The target is a DUF2218 domain-containing protein from Burkholderia.

Target sequence: MTARTMPNAQPAPFVSTAELTLPQADRVLFKLCKHYAIKVPVVFDEHRATVDFPYGVCRMLRTDDQLSLRCEADAADKLAQIQYVMDEHLALMSRNRQLVVEWQRA

Starting nanobody, numbered sequentially along the chain: QLQLVESGGGLVQPGGSLRLSCEASGSTLSDYLTAWYRQAPGKQRELVAPIISTGRTDYADSVKGRFTISRDNAKNTVYLQMNSLRPEDTAIYYCAAVGADILSPKQHWGKGTPVTVSS

Co-folded model of the target and the binder:
């Protein structure tokens, strides 16, 4: 029996990140998680969340009023869809229709 | 109907290791977002490590580098390998799984397995 090892370099997923300072970020995180949990699987506590969208994953980490986001998908258009959904809901849950999320491709 | 049973908890000295198991029955666990949580007395439940349906993982900062979540699809089981244990890791550890549903995702919880890290 010969070993069959040919490790493939899998393509890295498409990743984007954002850092926000939000008033009452603890309440924003909670509202986002409760809202998303209506339709998609979510695990969270008061500091950290993972949202498992059909088109990818978003991870959130809160430290005081700072919210760190990391989103991953296996295609660029899917990643853009996560970003759109997050833009919409962050503005809604923070009650700031002028909120601009600055996404950084990694 | 998905049922989760945790095992592997116990008493261990600081610096020791434990491996927790969460065995699922009634459904295929890899279709779920699965996570380990823990709750120490008098504290809120803490998300320790999730593993999503496609297998990607994450960790609370307090356990990063010491704990590893993994899934064995053939055994329908999720594990938490806990190394370099500290007294602060003392808690009841819970396995949770959340899957999509037609109307809303359903949360499933095990009964928990206690871990005590003490001299």
């Amino acid at each position: 029996m010969t070993a069959r090892t040919m490790p493939n370099a899998q393509p890295a997923p498409f990743v984007s990140t954002a850092e926000l300072t939000l008033p009452q970020a603890d309440r924003v995180l909670f509202k986002l998680c409760k809202h998303y949990a209506i339709k998609v699987p979510v695990v969270f506590d008061e500091h950290r969340a993972t949202v498992d969208f059909p088109y990818g994953v978003c991870r959130m980490l809160r430290t005081d009023d700072q919210l760190s986001l990391r989103c991953e998908a296996d295609a660029a258009d899917k990643l853009a869809q996560i970003q759109y959904v997050m833009d919409e809901h962050l503005a809604l849950m923070s009650r700031n229709r002028q909120l601009v999320v600055e996404w950084q491709r990694a | 109907q998905l049922q989760l049973v945790e095992s592997g908890g116990g008493l261990v000295q600081p610096g020791g290791s434990l491996r927790l198991s969460c065995e699922a029955s009634g459904s295929t666990l890899s279709d779920y977002l699965t996570a380990w949580y823990r709750q120490a007395p008098g504290k809120q439940r803490e998300l320790v490590a999730p593993i999503i349906s496609t297998g990607r993982t994450d960790y609370a900062d307090s356990v990063k580098g010491r704990f590893t979540i993994s899934r064995d699809n053939a055994k329908n089981t999720v594990y938490l390998q806990m190394n370099s244990l500290r007294p602060e890791d003392t808690a009841i550890y819970y396995c949770a799984a959340v899957g999509a549903d037609i109307l809303s995702p359903k949360q499933h919880w095990g009964k928990g397995t206690p871990v005590t890290v003490s001299s």

All structures and binding effects here are computed predictions, and none comes from an experiment.

The first trial combines I52->T and S104->K in the nanobody, and predicted affinity decreases sharply. In the starting design, I52 in CDR2 rests against the target's D52 and V57, while S104 in CDR3 only grazes target I38. Threonine may be too small and polar to replace that packing, but the variant has no reliable modelled pose to check. The starting design remains the baseline.

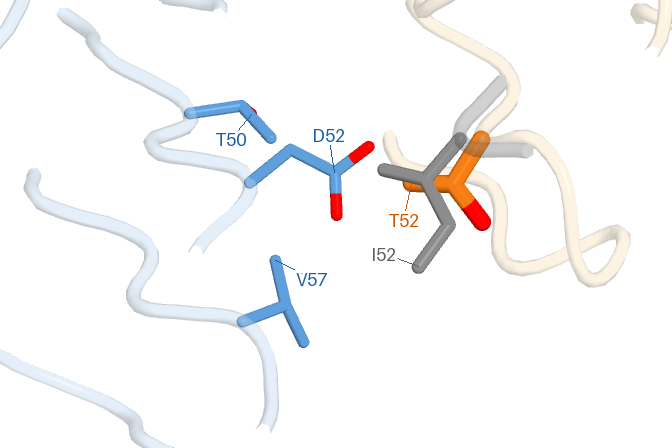
I52->T is overlaid on the earlier pose near target T50, D52 and V57, with the old side chain gray, the new one orange and target residues blue. Here and below, any dashes link polar atoms that lie close in one sampled model; some don't hold up in repeat predictions, and the text doesn't count them.

Next, A100->Y and L103->R, both in CDR3, are predicted to improve binding greatly. Alanine hardly reaches target P41, whereas tyrosine packs against target P41 and D52 and hydrogen-bonds to D52, including its backbone. Position 103 makes no lasting contact either way, so the tyrosine is the likelier contributor, although it is not tested alone. Binder Y37 loses its packing against target V43. Both substitutions enter the baseline.

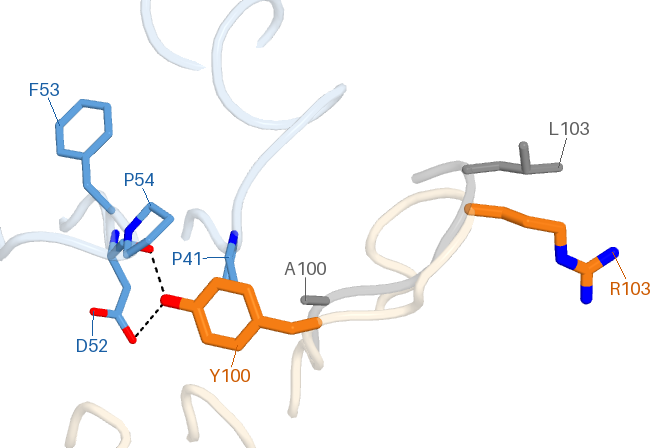
A100->Y and L103->R are shown with target P41, D52, F53 and P54.

The CDR2 pair I52->Y and D58->K is computed to be strongly unfavorable. Binder D58 forms salt bridges with target R48 and R59, so lysine would put a positive charge beside two others. Tyrosine may also crowd the spot where I52 meets target D52 and V57. The variant cannot be placed with confidence, and neither substitution is kept.

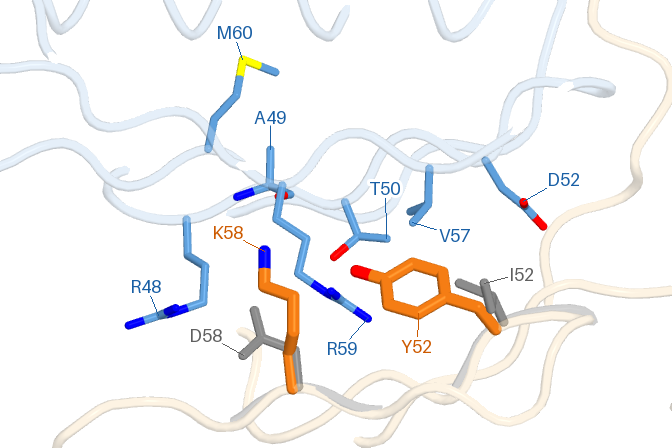
I52->Y and D58->K are overlaid on the earlier pose near target R48, D52, V57 and R59.

Introducing Y59->Q and V98->L is expected to reduce affinity substantially. Binder Y59 in CDR2 only brushes target R48, while V98 in CDR3 sits against target P41. Leucine is hydrophobic too, but longer, and may not fit the same space. With no dependable pose, either substitution could be responsible, and the baseline stands.

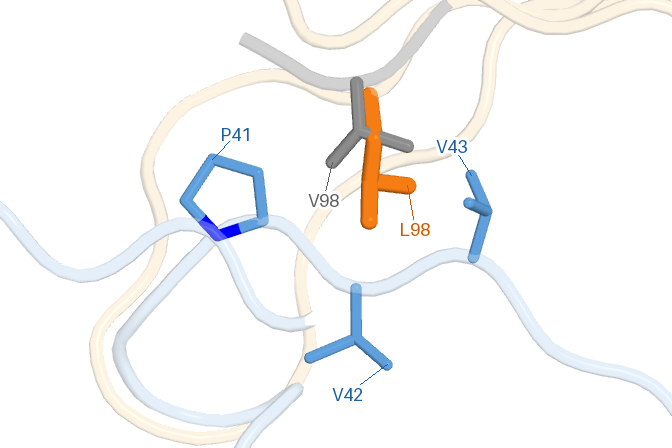
V98->L is superimposed on the earlier pose beside target P41, V42 and V43.

With T57->W and P105->L, predicted affinity falls steeply. Binder T57 in CDR2 makes little contact with target R59, but P105 in CDR3 nestles against target I38, K39 and V40, where a helix gives way to a loop. Proline also restricts the backbone, so its removal could cost both packing and loop shape. No convincing complex emerges, and the pair is dropped.

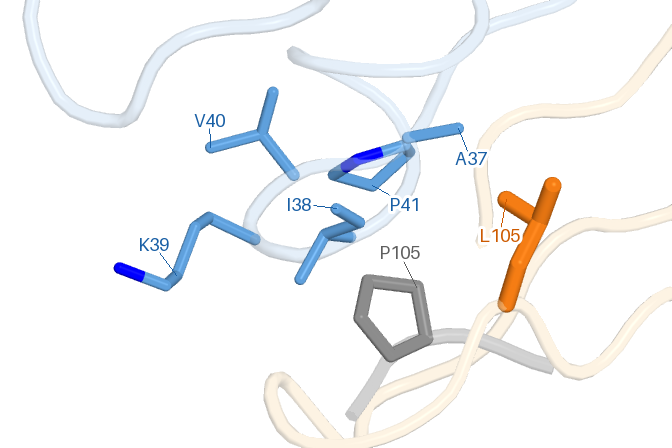
P105->L is overlaid on the earlier pose along target A37 to P41.

The trial of V98->I with Y100->F is predicted to be very damaging. Both baseline residues lie against target P41. Isoleucine adds a carbon there, and phenylalanine removes the hydroxyl that lets tyrosine hydrogen-bond to target D52. The new contacts are uncertain, but even conservative substitutions can apparently be costly in combination. The baseline is unchanged.

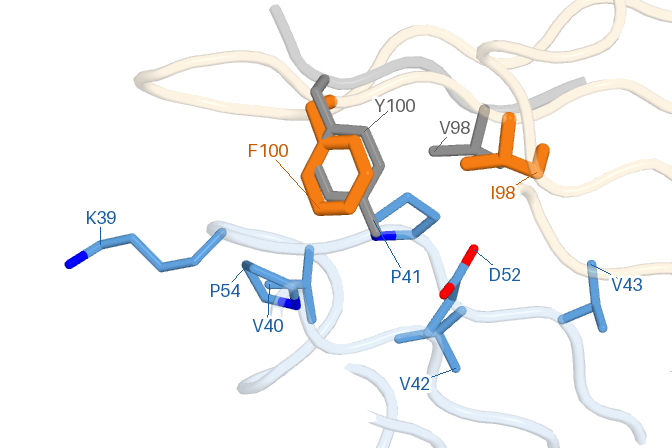
Y100->F and V98->I appear with target P41, V43 and D52.

Together, V98->F and S104->W are predicted to impair binding severely. These CDR3 substitutions put large rings where valine meets target P41 and serine skims target I38. Crowding is a plausible cause, though the variant gives no trustworthy pose, and it is set aside.

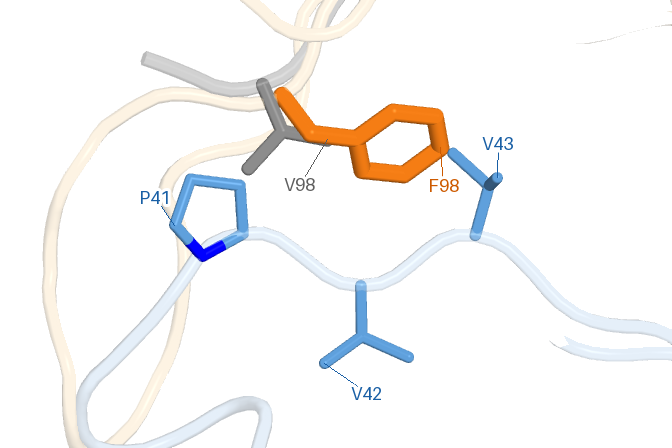
V98->F is laid onto the earlier pose next to target P41, V42 and V43.

Pairing P50->W with Y100->A is computed to be highly unfavorable. Binder P50 in CDR2 packs against the target's strand residues V43 and T50, where tryptophan may lack room. Alanine at 100 gives up the ring and hydroxyl that engage target P41 and D52. Either could explain the lack of a settled pose, and neither is retained.

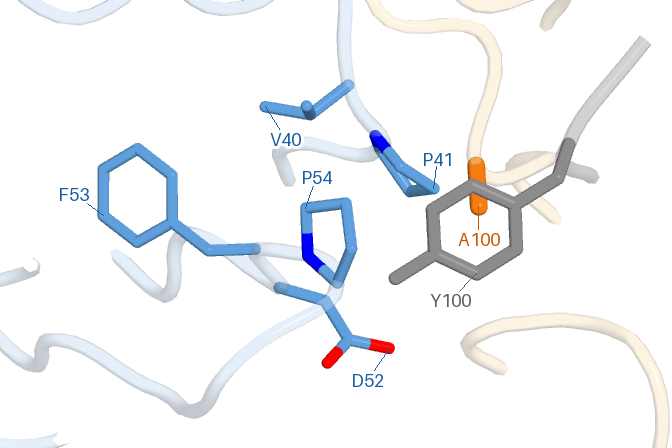
Y100->A is overlaid on the earlier pose near target P41, D52 and P54.

For Y100->F with S104->T, predicted affinity decreases. Phenylalanine still lies against target P41 but loses the packing and hydrogen bonds with target D52. Threonine, like serine, only grazes target I38, so the missing hydroxyl is the more likely cause. The loss is smaller than when Y100->F accompanies V98->I, suggesting that isoleucine at 98 carries its own cost. The baseline keeps Y100 and S104.

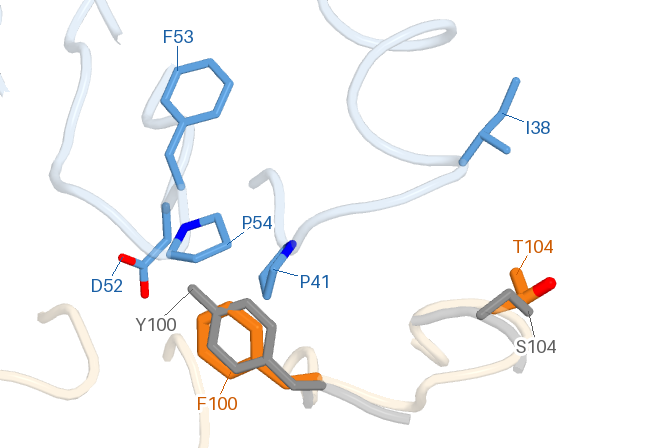
Y100->F and S104->T are shown with target I38, P41 and D52.

In CDR2, R56->Y and Y59->A are expected to enhance affinity greatly. Binder R56 has only glancing contacts with target A12, P13, R59 and E72, whereas tyrosine settles against target V57 and E72. A neutral ring may suit this strand surface better than a flexible positive side chain near target R59. Binder position 59 stays in faint contact with target R48. That arginine gains hydrogen bonds to the backbones of binder L47 and D58 and packing from binder A60, but loses its salt bridge to binder D61. Either substitution could drive this rearrangement, and both are carried forward.

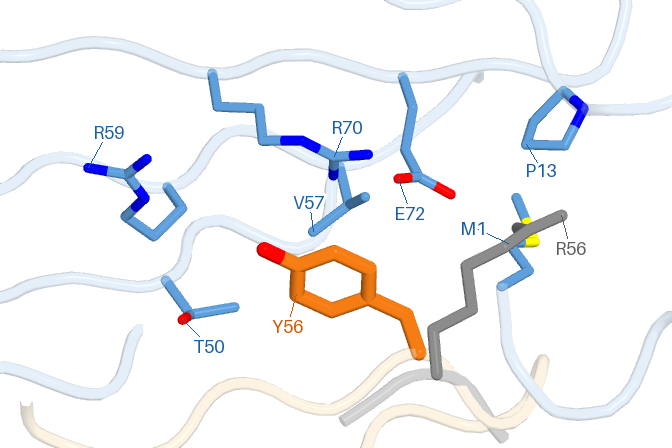
R56->Y is shown with target P13, V57, R59 and E72.

Combining L33->H and Y56->L brings a large decrease in predicted affinity. Binder L33 in CDR1 covers target P41, V42 and V43, a nonpolar stretch that probably suits histidine less well. Leucine at 56 also removes the ring lying against target V57 and E72. No reliable pose separates these effects, and the baseline holds.

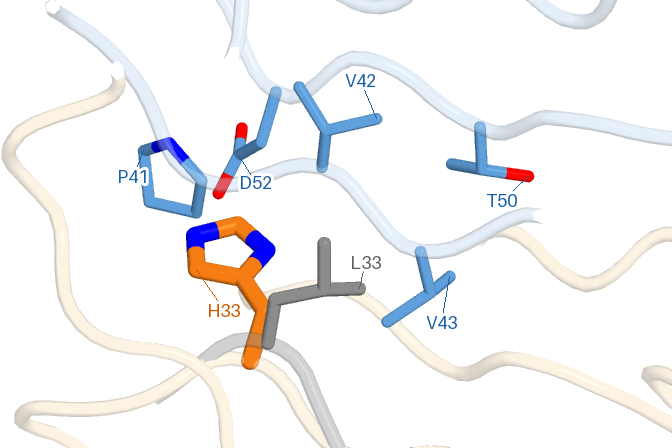
L33->H is superimposed on the earlier pose beside target P41, V42 and V43.

The substitutions P50->A and G99->R are predicted to be advantageous. In CDR2, proline's packing against target T50 gives way to alanine's light contact with target V43 and T50. In CDR3, arginine just reaches target P41, where glycine has no persistent contact. These marginal contacts do not explain the gain. Around target R48, binder D61 regains its salt bridge, D58 adds packing and A59 adds a backbone hydrogen bond, replacing the L47 and D58 backbone bonds and the A60 packing. Both substitutions join the baseline.

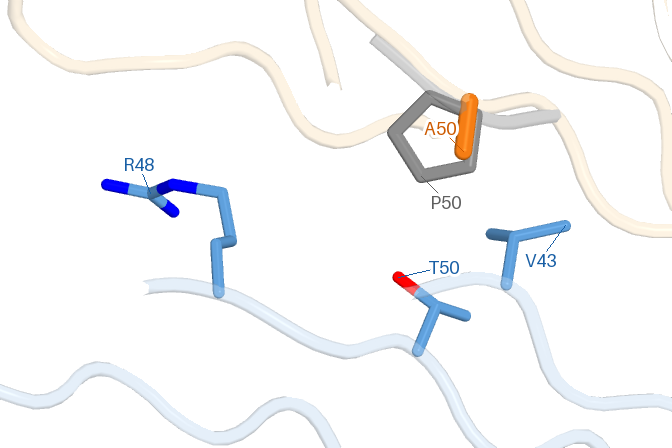
P50->A appears with target V43, R48 and T50.

A variant carrying A35->K and Y56->P is predicted to impair binding heavily. Binder A35 in CDR1 sits against target V43, an unpromising place for a long, charged lysine. In this baseline Y56 only brushes target E72, but proline could distort the CDR2 backbone. The modelled placement is unreliable, and the variant is discarded.

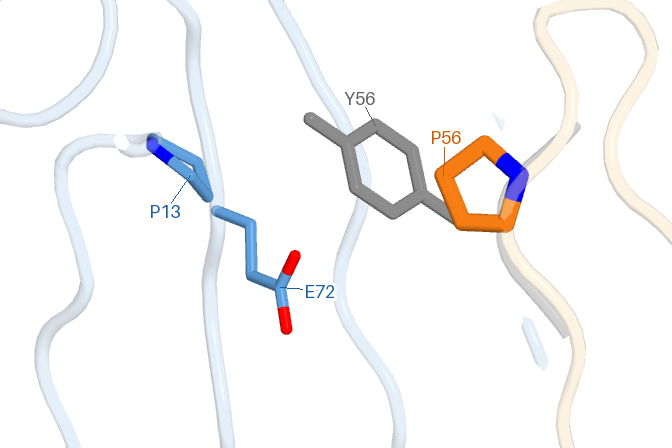
Y56->P is overlaid on the earlier pose near target P13 and E72.

Making L33->E and S104->N is expected to reduce affinity markedly. Glutamate would bring a charge onto the nonpolar target residues P41, V42 and V43. Binder S104 now hydrogen-bonds to the backbone of target I38, a geometry that asparagine may not reproduce. Both explanations are tentative without a credible pose, and the baseline stays.

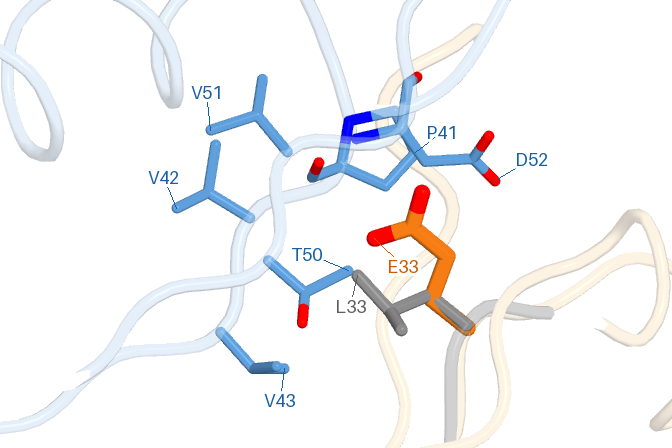
L33->E is laid onto the earlier pose beside target P41, V42, V43 and D52.

The combination of I52->H and R99->F is computed to be unfavorable. Histidine preserves the packing against target D52 and V57 and adds a hydrogen bond to D52, while phenylalanine, like arginine, scarcely meets target P41. Binder L33 gains contact with target T50, and binder P105 with target P41, but the S104 hydrogen bond to target I38 disappears. That loss, or the cost of burying a polar ring, may outweigh the added contacts, though the cause is unclear. Neither substitution is adopted.

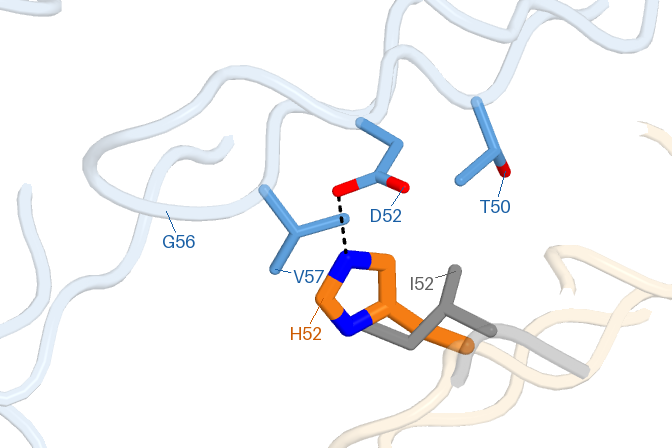
I52->H is shown with target T50, D52, G56 and V57.

With L33->D and V98->I, predicted affinity drops far below the baseline. Aspartate replaces leucine's hydrophobic contact with target P41, V42 and V43 by a short, charged group, and isoleucine enlarges the valine beside target P41. No dependable pose results, as with the other substitutions at these two positions, and the baseline is retained.

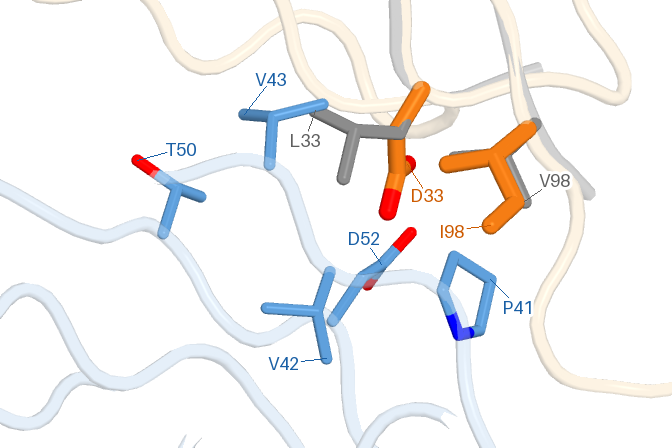
L33->D and V98->I are overlaid on the earlier pose near target P41, V42 and V43.

The best design overall carries P50->A, R56->Y, Y59->A, G99->R, A100->Y and L103->R. It is predicted to bind far better than the starting nanobody, and its interface is modelled with confidence.

Final sequence: QLQLVESGGGLVQPGGSLRLSCEASGSTLSDYLTAWYRQAPGKQRELVAAIISTGYTDAADSVKGRFTISRDNAKNTVYLQMNSLRPEDTAIYYCAAVRYDIRSPKQHWGKGTPVTVSS

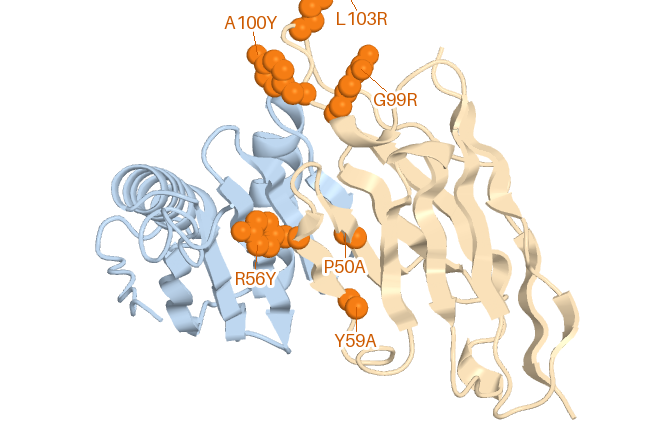
The whole final complex is shown with the target pale blue, the binder pale orange and the side chains that differ from the start as orange spheres.

Against this target, the predictions favor compact, nonpolar side chains over the stretch from P41 to V43. The binder supplies L33, A35 and V98 there, with P105 against neighboring target K39 and V40. Tyrosine is preferred at binder position 100, where its ring meets target P41. Its hydroxyl may also help, although the hydrogen bonds to target D52 seen in earlier models are absent from the final one.

Along the target's strands, the predictions favor isoleucine at binder position 52, against target D52 and V57, and acidic residues at binder positions 58 and 61, facing target R48. Binder L47 packs across target V43, F44, D45 and R48 and hydrogen-bonds through its backbone to D45. Binder Y37 and S104 add hydrogen bonds to the target backbone at F44 and I38, respectively. The binder's Y56 with A59, and A50 with R99, are supported only as pairs.

The predictions argue against polar or charged residues at binder positions 33 and 35, anything larger than valine at 98, a positive charge at 58, a bulky ring at 50 and the loss of proline at 105. Because every trial changes two residues, these cautions are firmest where the pattern recurs, at positions 33 and 98.